Interviewer: What is the target, and where does the binder sit?

Designer: It is an Hpt domain-containing protein from Treponema sp., possibly just one domain of it. The binder, an antibody Fv, sits on a mostly helical surface that includes a short loop. Every gain, loss or tie I describe is a computational estimate rather than a measurement, as is every structure.

Interviewer: The target sequence is: MTIRECYEKSGEDFNEVYERLLSEDRIIRFAIKFFETPEFSELEKALEEKNADAAFRAAHTFKGNALSMGFLVLAQKVSDIVELLRPRPSAEPGLDEALALFKDFKTEYERIKDIFQELQ

The starting design is: VH: QVQLEQSGAEVKKPGSSVKVSCKASGPTSDDYIISWVRQAPGQGLEWMGRIDPETDITNYAQKFQGRVTFTADKSTATSYMELRSLKSEDTAVYYCARTPIDPTKTGIYVWGLGTTVTVSS VL: DIVMTQSPLSLPVIPGEPASISCRSSQSLLSSNGYNYLDWYLQKPGQSPQLLIYLASNRDSGVPDRFSGSGSGTDFTLTISRVEAEDVGVYYCLQNNPSRPSTFGGGTKLEIK

Computed backbone of the complex, before any changes:
Amino acid sequence: MTIRECYEKSGEDFNEVYERLLSEDRIIRFAIKFFETPEFSELEKALEEKNADAAFRAAHTFKGNALSMGFLVLAQKVSDIVELLRPRPSAEPGLDEALALFKDFKTEYERIKDIFQELQ
Amino acid sequence: QVQLEQSGAEVKKPGSSVKVSCKASGPTSDDYIISWVRQAPGQGLEWMGRIDPETDITNYAQKFQGRVTFTADKSTATSYMELRSLKSEDTAVYYCARTPIDPTKTGIYVWGLGTTVTVSS
Amino acid sequence: DIVMTQSPLSLPVIPGEPASISCRSSQSLLSSNGYNYLDWYLQKPGQSPQLLIYLASNRDSGVPDRFSGSGSGTDFTLTISRVEAEDVGVYYCLQNNPSRPSTFGGGTKLEIK
Repeated sequence: MTIRECYEKSGEDFNEVYERLLSEDRIIRFAIKFFETPEFSELEKALEEKNADAAFRAAHTFKGNALSMGFLVLAQKVSDIVELLRPRPSAEPGLDEALALFKDFKTEYERIKDIFQELQ
Repeated sequence: QVQLEQSGAEVKKPGSSVKVSCKASGPTSDDYIISWVRQAPGQGLEWMGRIDPETDITNYAQKFQGRVTFTADKSTATSYMELRSLKSEDTAVYYCARTPIDPTKTGIYVWGLGTTVTVSS
Repeated sequence: DIVMTQSPLSLPVIPGEPASISCRSSQSLLSSNGYNYLDWYLQKPGQSPQLLIYLASNRDSGVPDRFSGSGSGTDFTLTISRVEAEDVGVYYCLQNNPSRPSTFGGGTKLEIK
């Protein structure tokens, strides 16, 4: 599957990403790196350990990377988790709610990852 | 730390061309954009365009379409701006600047010291 | 090309007091990815420009936290909470979406009264 076909099968806008990153080869390199970096597993681990600070940082970094790669559905799902975990002076982090949302987020992440494993 | 070294000052006659060089020293990333910005005496910054040295894709400000050409040589980490059919209004300091292509960070944060181009008859 | 309009053109301030600079674009700078592609730069006298803010609200490394950026769409503000003598110079906004030609604002000269 080509990089364009991977984006199309994912339901994301390849042309928008291409206009920003300017090269299919660059998009391929960044997509491979996106699925190799540890932020997904770090978020999962931090939520299991109930470490709100580590979970927030992992989720926030993941969101930025997803937006930059044009994975907008994935970015929205993790954005909901980011807002539940954001440090606030007047409220405790919503760890239980974030863990509940994580299930749907994980499903979407694995769907996209499986599609991009057919890249080559 | 990346630094940008620009070629020296130029004095040109109207109707001629100028070619300014911009050489990167230090760690050279494969994923960066070179921008060209000029500033006439006592005036504001004017964005001229950008080039992606990996792909040679350029974007030029409409004002400069047809008069400017950007090129890049990855093997020497050097970029060039050529401005043709010079007029007195082209008297300015010409900056090259560099932006990494980083999905999470944008902005032009490495700037050359500028090259003064004077166009006079 | 997108037109960027800054105001004021000149901003005299007393050290220790706040300052605000406005930047308005002829089209929305909000992309479908949720980012506003708007930068702020400072050019101190005799120097090359330096980045202060990118993506409307993110401070570049080493920029003091008295500088903040805000706004979305077509209206953006750079705020300096307490002006210091070293802040003098000309401030520029830049529309900087990588997919299209970029455009500088006309500049705002910040001066000490």

Numbering sequentially along each chain, what touches what?

Designer: VH D31, D52 and E54 form salt bridges with target R26, and VH D31 and E54 also reach target R29. VH I57 rests against target L22, while CDR-H3 meets target R26, F30, N65 and S68. The VL loops touch target E19, R20 and L67.

Interviewer: Does the VH T55S mutant bind the target more tightly than the starting design?

Designer: Yes, it is predicted to bind more tightly. In CDR-H2, threonine only grazes target L22 and S23, whereas serine hydrogen-bonds to the L22 backbone. VH E54 also settles against target S23 and R26. Dropping the methyl group may let the hydroxyl approach the loop. This mutant becomes the running best.

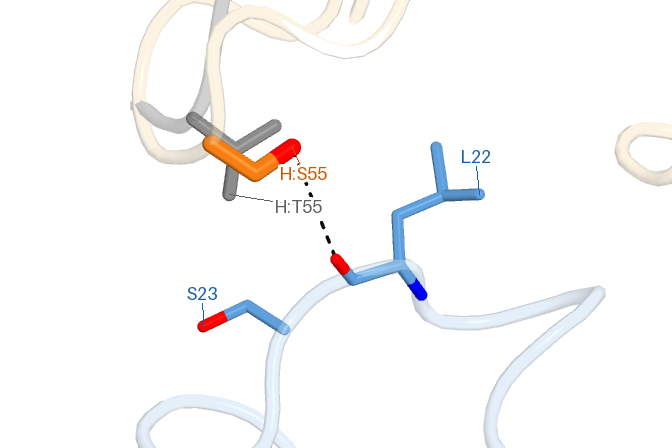
VH T55S beside target L22 and S23, with the old side chain gray, the new one orange and target residues blue. These views use one predicted model apiece and draw its polar contacts as dashes; the discussion ignores those that don't recur across predictions.

Interviewer: What happens to binding if we go with VH D52I and E54H?

Designer: Predicted binding gets far weaker. Both CDR-H2 acids pair with target R26 in the running best, but the mutant cannot be placed reliably, so its contacts are unknown. Removing both charges is a plausible cause, though I cannot separate the mutations.

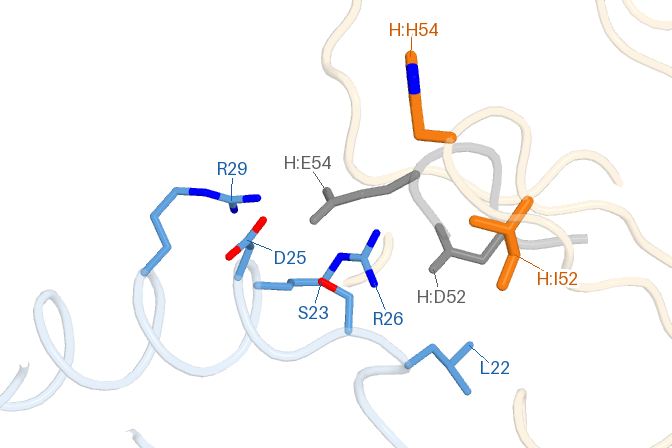
VH D52I and E54H with target L22, S23, D25, R26 and R29.

Interviewer: Does VH D52E strengthen or weaken the complex?

Designer: It weakens the modelled complex greatly. Glutamate keeps aspartate's contact with target L22 and its salt bridge to R26. However, VH E54 loses its hold on target S23, and VH D31 leaves target F30. The extra methylene may displace the neighbours, so charge alone seems insufficient.

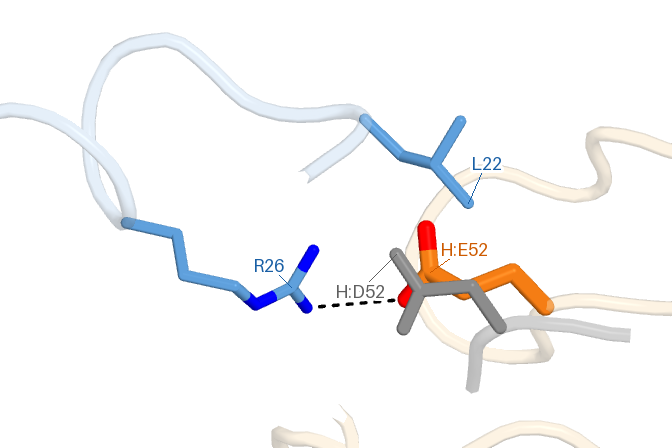
VH D52E with target L22 and R26.

Interviewer: What about VH S55A with I57V? Worth it?

Designer: Probably not; binding is predicted to fall. Both new CDR-H2 side chains touch target L22, but alanine lacks the hydroxyl for serine's hydrogen bond, and valine is smaller than isoleucine. VH D31, D52 and E54 each lose some packing, although CDR-H3 gains contact with target M69 and N65. Either mutation could be responsible.

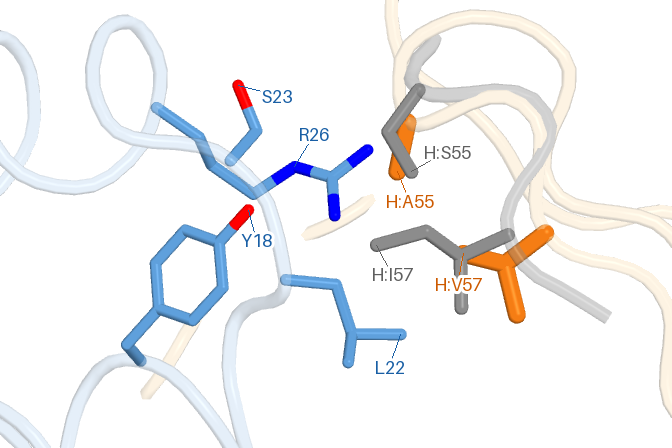
VH S55A and I57V with target Y18, L22, S23 and R26.

Interviewer: Should VH D52Y and E54L go into the affinity-maturation round?

Designer: No; they seem to undermine predicted binding severely. An aromatic and an aliphatic side chain replace the acids facing target R26 and R29, and no trustworthy arrangement of the complex emerges. I infer that this basic patch needs some negative charge from CDR-H2.

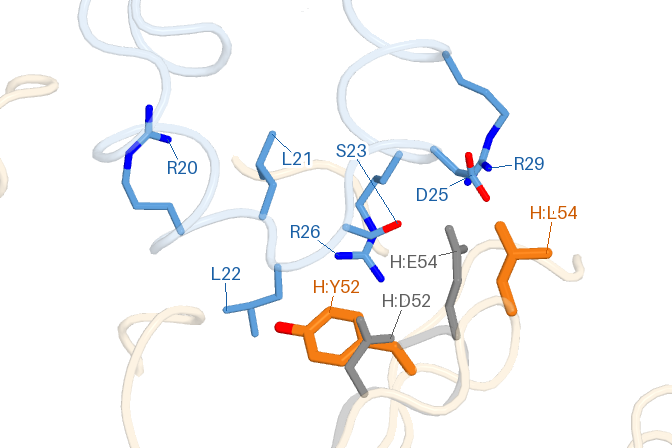
VH D52Y and E54L with target residues including L22, S23, R26 and R29.

Interviewer: Is VL N33W with Y35S better, worse or the same as the running best?

Designer: Worse, by prediction. In CDR-L1, tryptophan lies against target L67, which asparagine only brushes. But serine makes no lasting contact, giving up tyrosine's packing on L67 and its hydrogen bond to the target G64 backbone. That loss may outweigh the gain, or tryptophan may itself fit poorly.

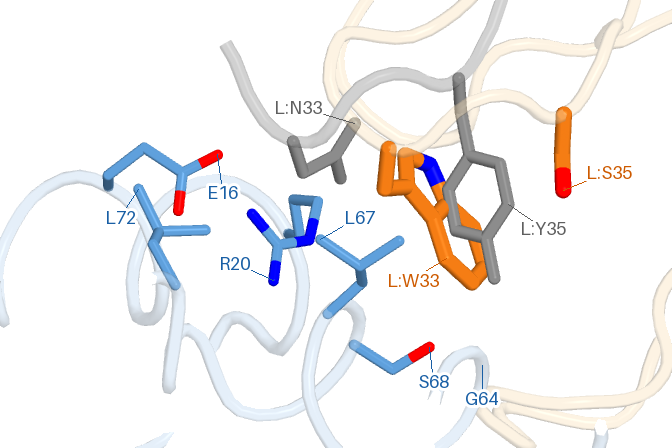
VL N33W and Y35S with target residues including R20, G64 and L67.

Interviewer: Does the VL N33P mutant bind more tightly than the running best?

Designer: Yes, tighter binding is expected. Proline turns asparagine's glancing contacts with target R20 and L67 into proper packing, and VL S32 now touches and hydrogen-bonds to target E16. VL Y35 loses its bond to target G64, and VL P98 leaves target R20. The rigid ring may hold CDR-L1 in a helpful shape. The mutation joins VH T55S in the running best.

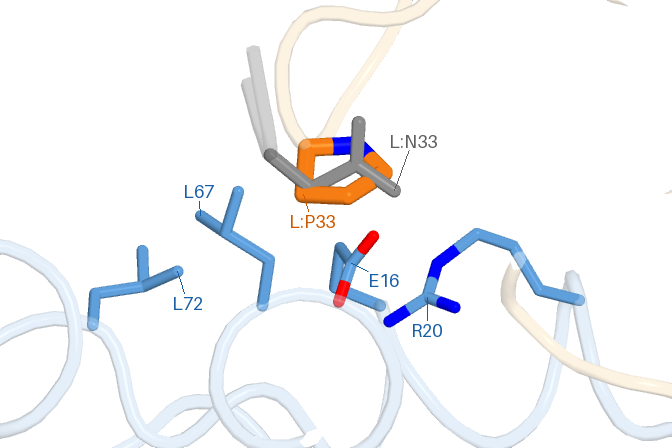
VL N33P with target E16, R20, L67 and L72.

Interviewer: What happens with VH E54D?

Designer: Computed binding gets weaker. Aspartate keeps the hydrogen bond to target S23 and the salt bridge to R26. It loses the packing on both, the R26 backbone bond and the bridge to R29. Perhaps the shorter side chain fills the site less well while still holding a negative charge near target D25.

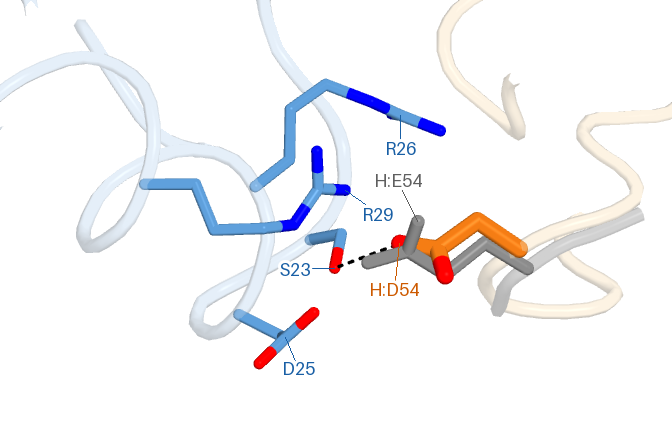
VH E54D with target S23, D25, R26 and R29.

Interviewer: Does VH T104L strengthen or weaken the complex?

Designer: It weakens it sharply in the prediction. This CDR-H3 threonine only skims target G64 and S68. Leucine reaches target N65, but VL S32 loses target E16, and VL P33 loses target L67. The added bulk may shift the binder at CDR-L1's expense.

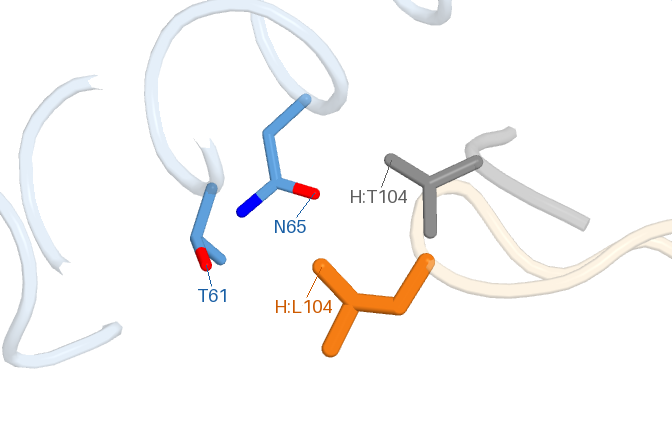
VH T104L with target T61 and N65, the old binder overlaid on the new pose.

Interviewer: Is VL S99G worth it?

Designer: Probably not; a drop in binding is predicted. Serine in CDR-L3 rests on target E19, which glycine hardly reaches. VH I57 gains contact with target Y18, but VL S32 loses target E16, and VL P33 loses target R20. Removing the side chain may unsettle the VL loops in this setting.

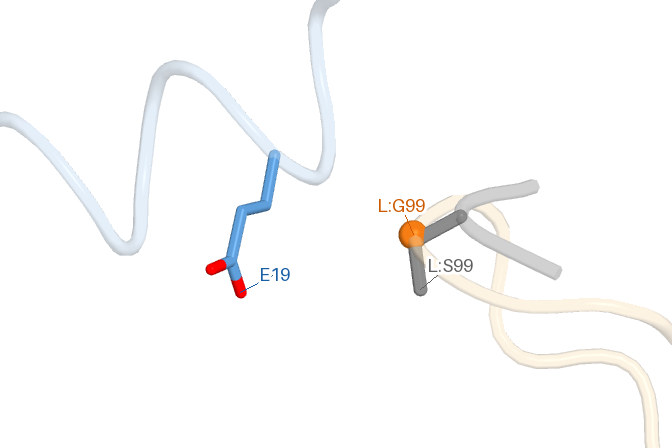
VL S99G with target E19.

Interviewer: Should VL N97L and S99G go into the maturation round together?

Designer: Yes; the pair boosts predicted binding. Glycine again only brushes target E19, but the CDR-L1 contacts survive and VL P98 regains target R20. Since S99G alone is worse, N97L makes the difference, at least alongside glycine. Neither asparagine nor leucine at VL 97 steadily touches the target, so direct contacts don't explain it; an effect on CDR-L3's shape is possible. Both mutations are carried forward.

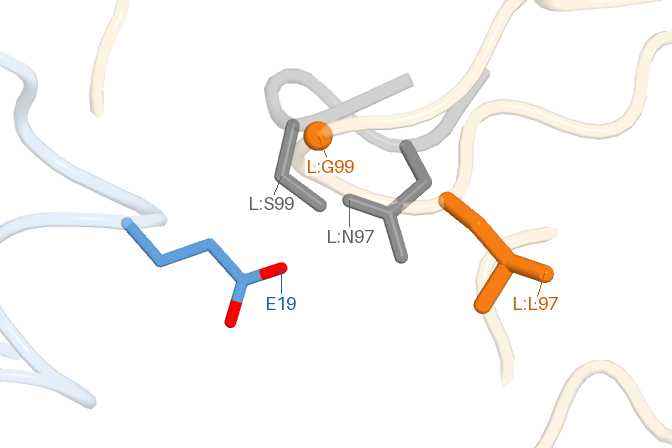
VL N97L and S99G with target E19.

Interviewer: Is VH E54Y with T104L better, worse or the same?

Designer: It is predicted to be worse. Tyrosine lies against target S23, D25 and R26 without glutamate's salt bridges or hydrogen bonds. Leucine meets target G64, whereas threonine only grazes S68. VH I101 loses target L21 and L22, and the hydrogen bond to target S68 passes from VH D102 to the VH P103 backbone. Leucine's earlier showing makes it a suspect, but this pair cannot settle that.

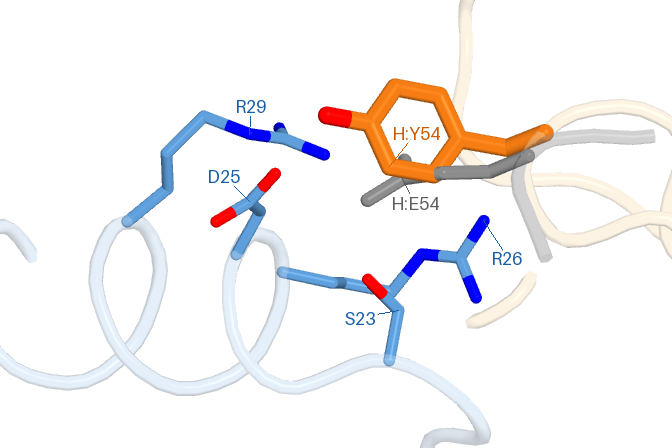
VH E54Y with target S23, D25, R26 and R29.

Interviewer: Does the VH I57K mutant bind more tightly than the running best?

Designer: No, predicted binding is essentially unchanged. Lysine keeps isoleucine's contact with target L22 and adds hydrogen bonds to target Y18 and the L22 backbone. The cost of ordering and partly desolvating a flexible, charged side chain may cancel that gain. Isoleucine stays.

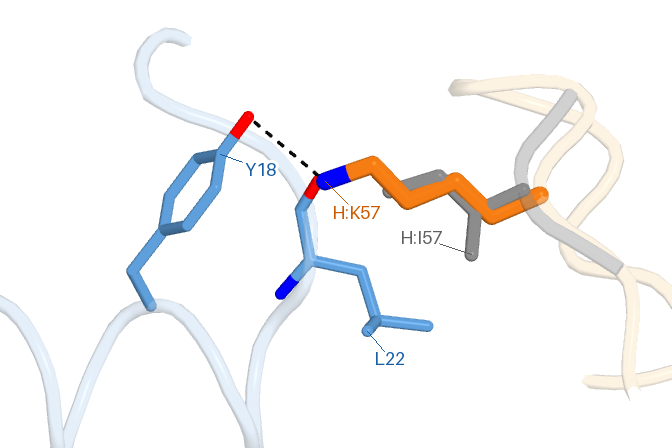
VH I57K with target Y18 and L22.

Interviewer: What happens if we go with VH E54Y and I57K?

Designer: Nothing really; modelled binding is roughly unchanged. Lysine makes the same bonds, and tyrosine again trades glutamate's polar contacts for packing along target S23, D25 and R26. As I57K alone is neutral, tyrosine seems tolerated, which points further to VH T104L as the liability in the earlier pair. Neither mutation is kept.

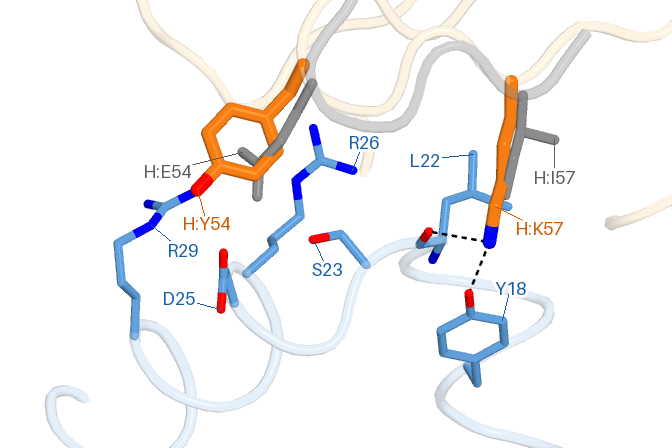
VH E54Y and I57K with target Y18, L22, S23, D25, R26 and R29.

Interviewer: Which design is best overall?

Designer: The one carrying VH T55S with VL N33P, N97L and S99G. It is predicted to bind far better than the start, with a confidently modelled interface.

Its sequence is: VH: QVQLEQSGAEVKKPGSSVKVSCKASGPTSDDYIISWVRQAPGQGLEWMGRIDPESDITNYAQKFQGRVTFTADKSTATSYMELRSLKSEDTAVYYCARTPIDPTKTGIYVWGLGTTVTVSS VL: DIVMTQSPLSLPVIPGEPASISCRSSQSLLSSPGYNYLDWYLQKPGQSPQLLIYLASNRDSGVPDRFSGSGSGTDFTLTISRVEAEDVGVYYCLQNLPGRPSTFGGGTKLEIK

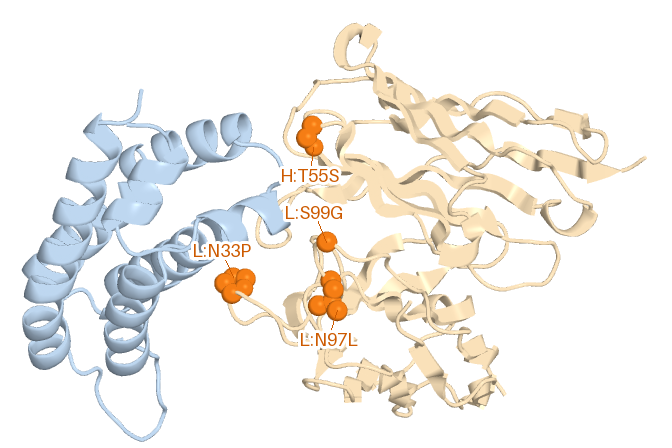
The whole final complex, with the target pale blue, the binder pale orange and side chains that differ from the start as orange spheres.

Interviewer: So what does this target want from a binder?

Designer: The predictions favor acids around target R26 and R29, supplied by VH D31, D52 and E54. VH 52 appears to need aspartate's short reach, while VH 54 takes glutamate or, alongside VH K57, tyrosine. Hydrophobic VH I57 and I101 cover target L22, with I101 also reaching target L21 and F30, and VH D102 hydrogen-bonds to target S68. Serine is favored at VH 55, although its hydrogen bond is not evident in the final model.

In VL, they favor proline at 33 against target R20 and L67, flanked by VL S32 on target E16 and VL Y35 on target L67. Glycine at VL 99 is favored only with leucine at VL 97.

They argue against removing both CDR-H2 acids, lengthening VH D52, shortening VH E54 or putting leucine at VH 104, where a new contact comes with losses elsewhere.